Side-chain substitutions in a minibinder against a Bacilli ferredoxin

The target is a ferredoxin from Bacilli: MHEAHQEALATLEACIVACNTCFDACLNESHVTHMTDCIRLDRDCADICSLLSQAIVRNSPNIAVLATACKEICLACAEECSKHDHDHCQKCAAACEACAKACDSLV

The starting design is a 77-residue minibinder: SKNRDFYAAMALLDGGEYIFSRLDKKDPDAAMLFNLVKEMANEAERSIKKISDDLPKKRAIAEKMLAELREKIKAFN

Modelled complex:
């Protein structure tokens, strides 16, 4: 497997875990209605990262188009989560930012 | 933010620990998942090196978590 793919897979998996963890943690916040944008983006980001990860492993001809979409969603998720002072939001934002950068190596 | 590299390392370490804790040697994908955990530890190490010198306590936390994950990786072989 290409070295750039291996690094991207590691970053994608960290993002998947961080986004799903953040999704659940946001639902447990006392003011969950303040977290709705984060919740929606966490779900979308985890899903697109999972699809891209699977596409890489199976050497899909569509890695580049999926990486382009994944980058856009990860940047939106990172921007939203970075607004919140919770550790789970900050971890998710950092993981999404790293993932968006990793997507550049896949196009 | 000055905390971005710390949180990036923490995400990799949390994810690596999550995957490692669910490894099953009988799973046909176990070797691939184990290699992924090793790659996540390596990426976490690279992020730790970028943590600001102004954040020694956070660097130490991440370094301890990395060491613990690497010990688990070593014992699994």
């Amino acid at each position: 497997m290409h070295e750039a793919h291996q690094e991207a897979l590691a970053t994608l998996e960290a993002c998947i875990v961080a986004c799903n963890t953040c999704f659940d943690a946001c639902l447990n916040e006392s003011h969950v209605t303040h977290m709705t944008d984060c919740i929606r983006l966490d779900r979308d980001c985890a899903d697109i990262c999972s699809l891209l990860s699977q596409a890489i492993v199976r050497n899909s001809p569509n890695i580049a188009v999926l990486a382009t979409a994944c980058k856009e969603i990860c940047l939106a998720c990172a921007e939203e989560c970075s607004k919140h002072d919770h550790d789970h939001c900050q971890k998710c934002a950092a993981a999404c930012e790293a993932c968006a950068k990793a997507c550049d190596s896949l196009v | 933010s000055k905390n971005r590299d710390f949180y990036a390392a923490m995400a990799l370490l949390d994810g690596g620990e999550y995957i490692f804790s669910r490894l099953d040697k009988k799973d046909p994908d176990a070797a691939m998942l184990f290699n992924l955990v090793k790659e996540m530890a390596n990426e976490a190490e690279r992020s730790i090196k970028k943590i600001s010198d102004d954040l020694p306590k956070k660097r130490a936390i991440a370094e301890k978590m990395l060491a613990e994950l690497r010990e688990k990786i070593k014992a699994f072989n």

Every gain, loss or tie described here, like every structure, is a computational estimate rather than a measurement.

After Tyr7Glu + Glu39Asn, the binder is predicted to show a large loss in affinity relative to the start, which remains the working design. Tyr7, on binder helix 1, hydrogen-bonds to target Asp87 and lies against Gln90 and Lys91, while Glu39, on helix 2, rests on target Ala10. The mutant cannot be placed reliably. Trading an aromatic ring for a negative charge near Asp87 is a plausible cause.

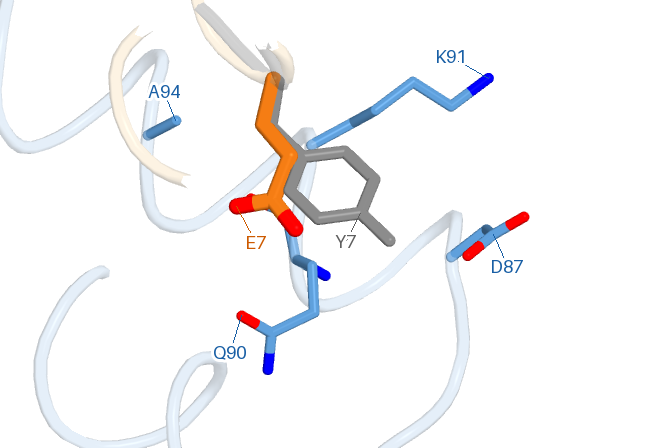
Tyr7Glu overlaid on the earlier pose, with the old side chain gray, the new one orange, and target Asp87, Gln90, Lys91 and Ala94 blue. Here and below, any dashes link polar atoms that lie close in one sampled model; the text goes by what most predictions agree on, which may be fewer bonds.

The modelled interaction of the Gly15Tyr mutant loses much of the working design's strength. Gly15, on helix 1, only grazes target Val17, and with tyrosine there no dependable complex emerges. The site probably lacks room for so large a ring.

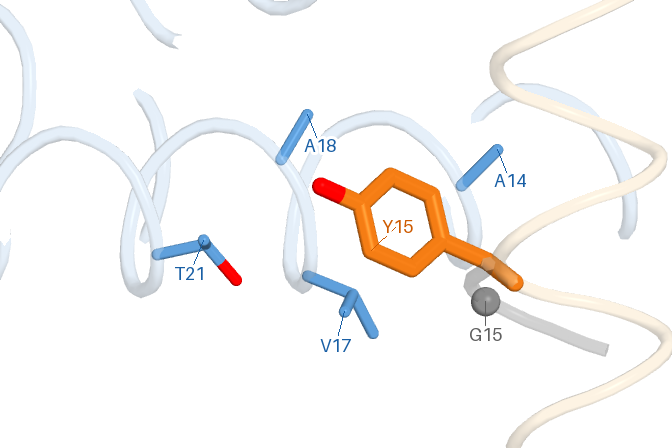
Gly15Tyr beside target Ala14, Val17, Ala18 and Thr21.

If the binder takes on Arg4His + Leu36Arg, its engagement is expected to be severely impaired. Arg4, on helix 1, forms a salt bridge with target Glu97 and lies against Ala94. Leu36, on helix 2, sits against target Leu9, Ala10 and Glu13. The mutant's placement is uncertain, and either losing the bridge or putting a charge on a partly nonpolar patch could be responsible.

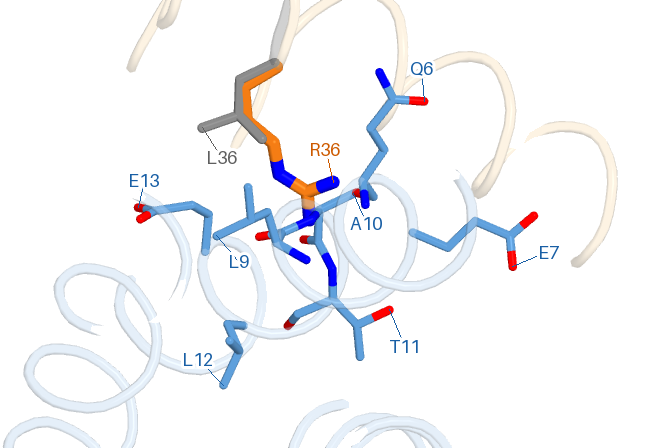
Leu36Arg overlaid on the earlier pose, near target Leu9, Ala10 and Glu13.

After Arg4Asn + Glu39Arg, predicted affinity falls below that of the working design. The short, neutral Asn4 loses the salt bridge and only brushes target Ala94 and Glu97. Position 39 trades its contact with target Ala10 for a hydrogen bond to Gln6, which apparently does not make up the difference.

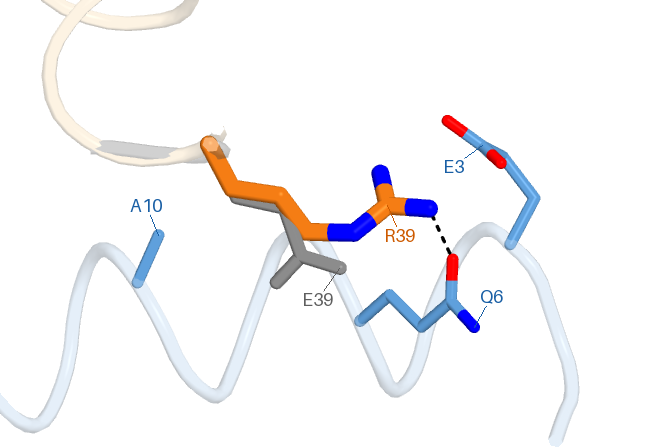
Glu39Arg with target Glu3, Gln6 and Ala10.

The Leu12Ile + Asp14Gln mutant makes a far weaker computed interaction. On helix 1 of the working design, Leu12 contacts target Ala14 and Asp14 pairs with target Lys91. No trustworthy arrangement is found for the mutant. Glutamine cannot supply the salt bridge's charge, and isoleucine branches closer to the backbone than leucine, so either substitution may contribute.

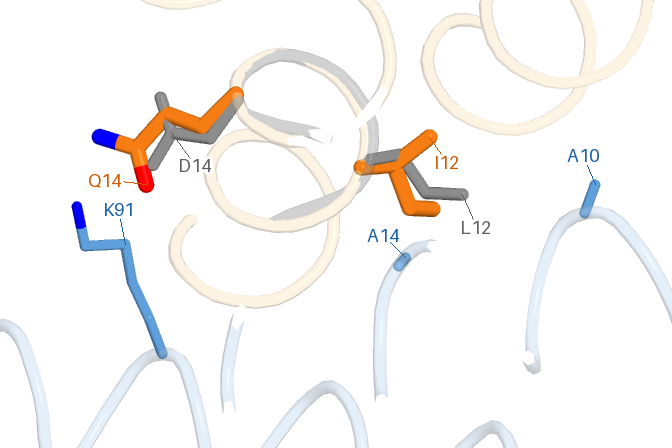
Leu12Ile + Asp14Gln overlaid on the earlier pose, with target Ala10, Ala14 and Lys91.

With Arg4Ser + Leu36Ala, engagement is predicted to be greatly impaired, and the binding mode is unresolved. Both substitutions shorten interface side chains, presumably giving up the bridge to target Glu97 on one helix and the packing against target Leu9, Ala10 and Glu13 on the other.

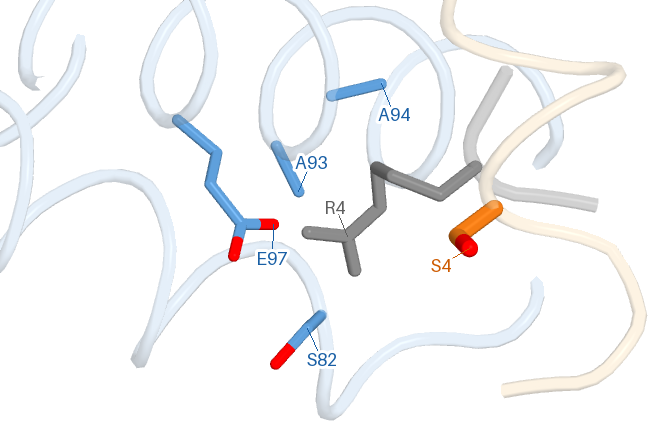
Arg4Ser near target Ala93, Ala94 and Glu97.

After Leu36Ala + Lys57Ile, the binder again shows a large predicted loss in affinity and has no well-defined position on the target. Binder Lys57, on helix 3, makes no lasting target contact. Suspicion therefore falls on the loss of Leu36's packing, although an effect of Ile57 on the binder's fold cannot be excluded.

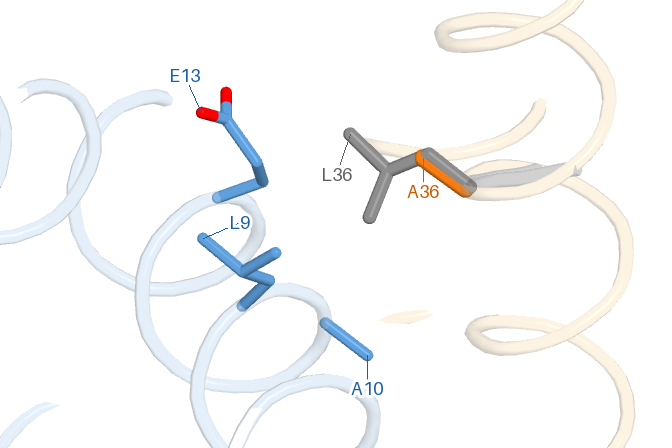
Leu36Ala overlaid on the earlier pose, with target Leu9, Ala10 and Glu13.

The modelled interaction of Glu39Ile + Met40Tyr weakens sharply. Met40, on helix 2, fits against target Ala10, Glu13 and Ala14, and binder Glu39 also meets Ala10. The mutant yields no convincing complex. Small alanines let a partner helix approach closely, which may suit flexible methionine better than a rigid ring, but Ile39 could share the blame.

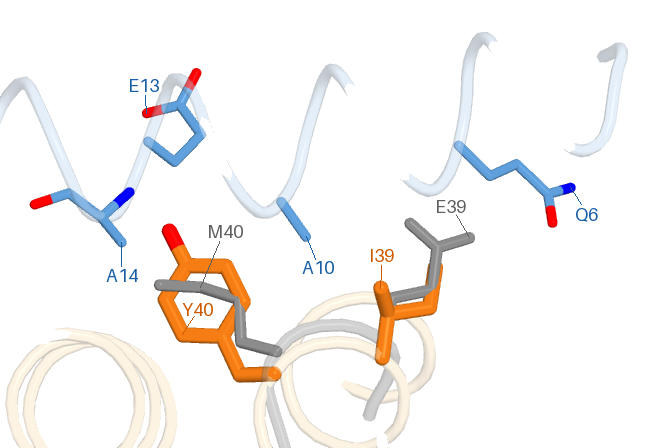
Glu39Ile + Met40Tyr with target Gln6, Ala10, Glu13 and Ala14.

If the binder takes on Ile19Tyr, its engagement is expected to be greatly enhanced, and this mutant becomes the working design. Ile19, on helix 1, simply leans on target Glu13. Tyr19 keeps that packing and adds a hydrogen bond to the same residue. The substitution is made alone, so the gain belongs to it, probably because the ring covers the glutamate's side chain while the hydroxyl reaches its carboxylate.

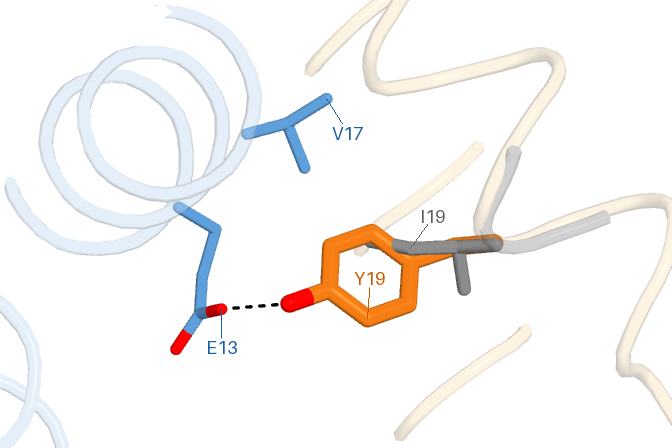
Ile19Tyr with target Glu13 and Val17.

After Tyr19Ile + Asp29Glu, predicted affinity drops far below that of the new working design. Ile19 still touches target Glu13 but cannot hydrogen-bond to it. Binder position 29, in a loop, has no steady target contact with either side chain, so undoing the tyrosine is the likely cause.

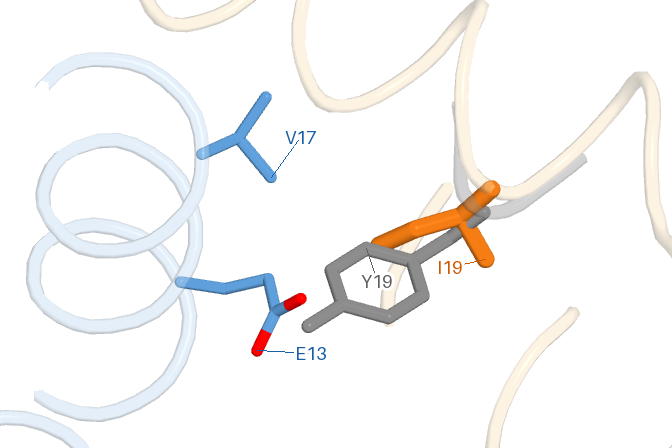
Tyr19Ile with target Glu13 and Val17.

The Tyr7Thr + Tyr19Val mutant loses a great deal of computed binding strength and cannot be positioned with confidence. The tyrosines it replaces hydrogen-bond to target Asp87 and Glu13, respectively. Threonine and valine are probably too short to reproduce their packing, and valine has no hydroxyl to offer.

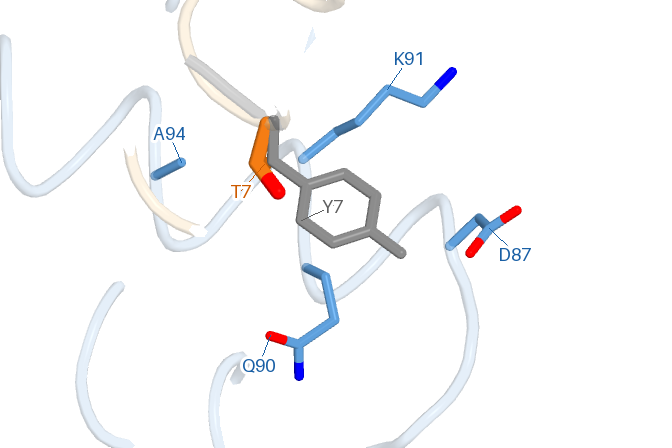
Tyr7Thr overlaid on the earlier pose, with target Asp87, Gln90 and Lys91.

With Glu39Asn + Ile61Glu, engagement is predicted to be enhanced, and both substitutions join the working design. Beforehand, binder Glu39 lies against target Gln6, Glu7 and Ala10, with its negative charge close to that of Glu7. Neutral Asn39 only skims Gln6 and Ala10, and binder Tyr7 stops packing against target Asp87. Relief of charge repulsion may outweigh the lost contact. Position 61, on helix 3, has no steady target contact before or after, but its contribution is not isolated. This result also points to Tyr7Glu as the liability in the first mutant.

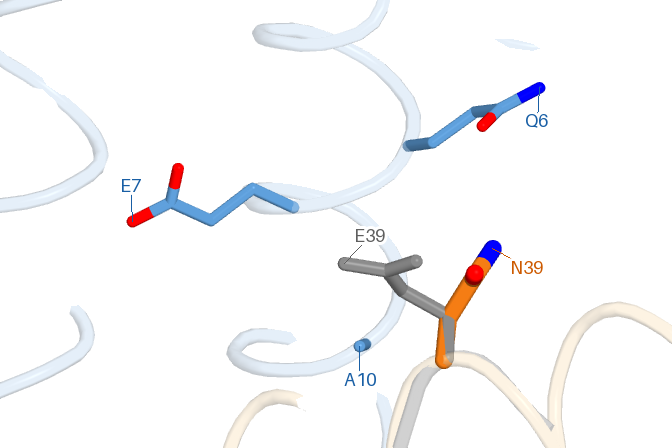
Glu39Asn with target Gln6, Glu7 and Ala10.

After Ala8Ile + Tyr19Lys, the binder shows a steep predicted loss in affinity, with no reliable bound structure. Ala8, on helix 1, lightly touches target Ala94, where isoleucine may crowd the interface. Lysine could in principle pair with target Glu13, but in this combination an opposite charge does not appear to replace the tyrosine's ring and hydrogen bond.

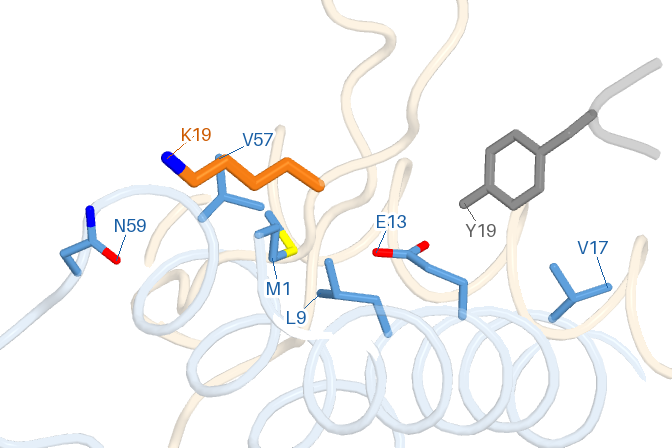
Tyr19Lys overlaid on the earlier pose, near target Leu9, Glu13, Val17 and Val57.

The modelled interaction of the Leu36Trp mutant roughly keeps the strength of the working design, which retains leucine. Trp36 stays against target Glu13 but leaves Ala10. Elsewhere, binder Tyr7, Tyr19 and Met32 gain packing with target Asp87, Val17 and Val57, respectively, while binder Leu12 and Glu43 lose theirs with target Ala14 and Glu7. The shifts seem to cancel, suggesting that position 36 tolerates a larger hydrophobic group.

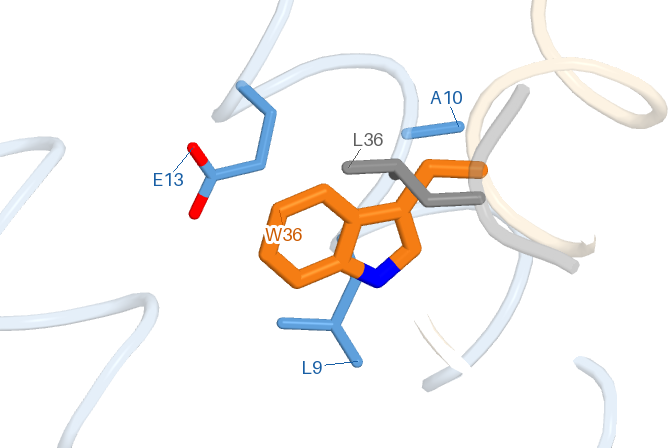
Leu36Trp with target Leu9, Ala10 and Glu13.

If the binder takes on Leu33Lys + Glu43Leu, its engagement is expected to improve, and both helix 2 substitutions are carried forward. Glu43 holds a negative charge near target Glu7, whereas Leu43 packs there without repulsion. Binder Arg46 now forms a salt bridge with Glu7, and binder Tyr7 and Met32 gain packing with target Asp87 and Val57. Position 33 makes no persistent target contact in either form, so Leu43 is the likelier contributor, though it is not tested alone.

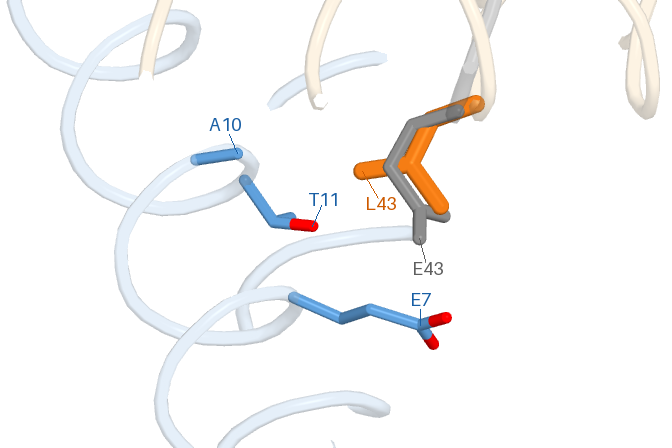
Glu43Leu with target Glu7, Ala10 and Thr11.

After Asp14Met + Leu43His, predicted affinity falls far below that of the working design. Met14 finds target Val17 and Ala18 but gives up the salt bridge to Lys91. His43 makes only glancing contact with target Glu7 and Thr11, in place of leucine's packing against Glu7. The new nonpolar contacts apparently cannot repay these losses.

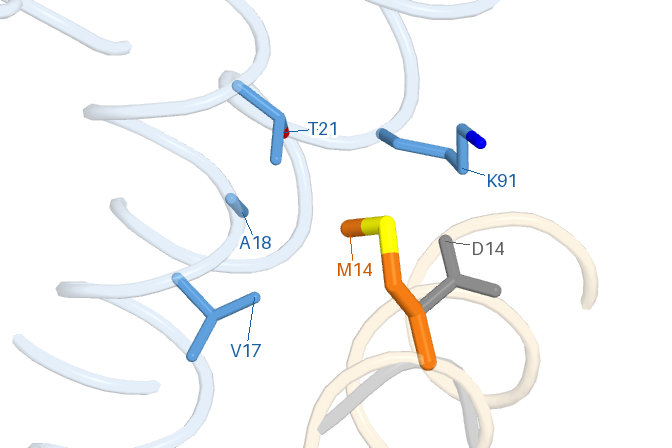
Asp14Met with target Val17, Ala18, Thr21 and Lys91.

The best design of the series carries Ile19Tyr + Leu33Lys + Glu39Asn + Glu43Leu + Ile61Glu, has a confidently modelled interface, and is predicted to bind far better than the start: SKNRDFYAAMALLDGGEYYFSRLDKKDPDAAMKFNLVKNMANLAERSIKKISDDLPKKRAEAEKMLAELREKIKAFN

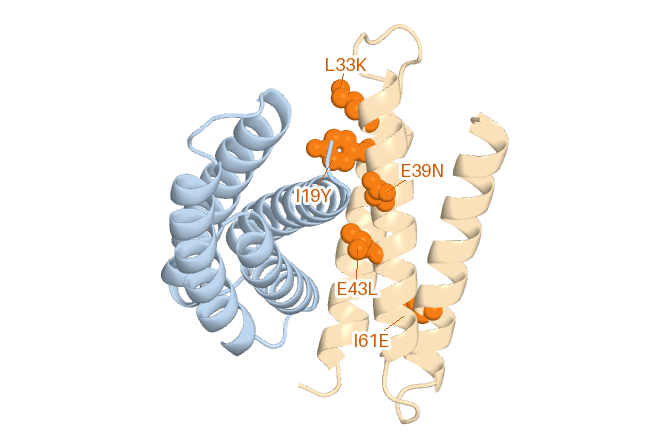
The whole final complex, with the target pale blue, the binder pale orange, and side chains that differ from the start as orange spheres.

On binder helix 1, the predictions favor specific polar partners for the target's charged residues: Arg4 for Glu97, Tyr7 for Asp87, Asp14 for Lys91 and Tyr19 for Glu13. Tyr19 has the clearest support, since the others are changed only in paired substitutions. Binder Met10 and Tyr18 add packing against target Lys91 and Val17.

On helix 2, they favor substantial hydrophobic side chains, with Leu36 and Met40 covering the target patch of Leu9, Ala10, Glu13 and Ala14, and Met32 meeting target Val57. Around target Glu7, they prefer neutral binder residues at 39 and 43, with Arg46 supplying the opposite charge. They argue against acids near Glu7, a bulky ring at binder position 15 and, less directly, a small or charged residue at 36, tyrosine at 40, or giving up either salt bridge of helix 1.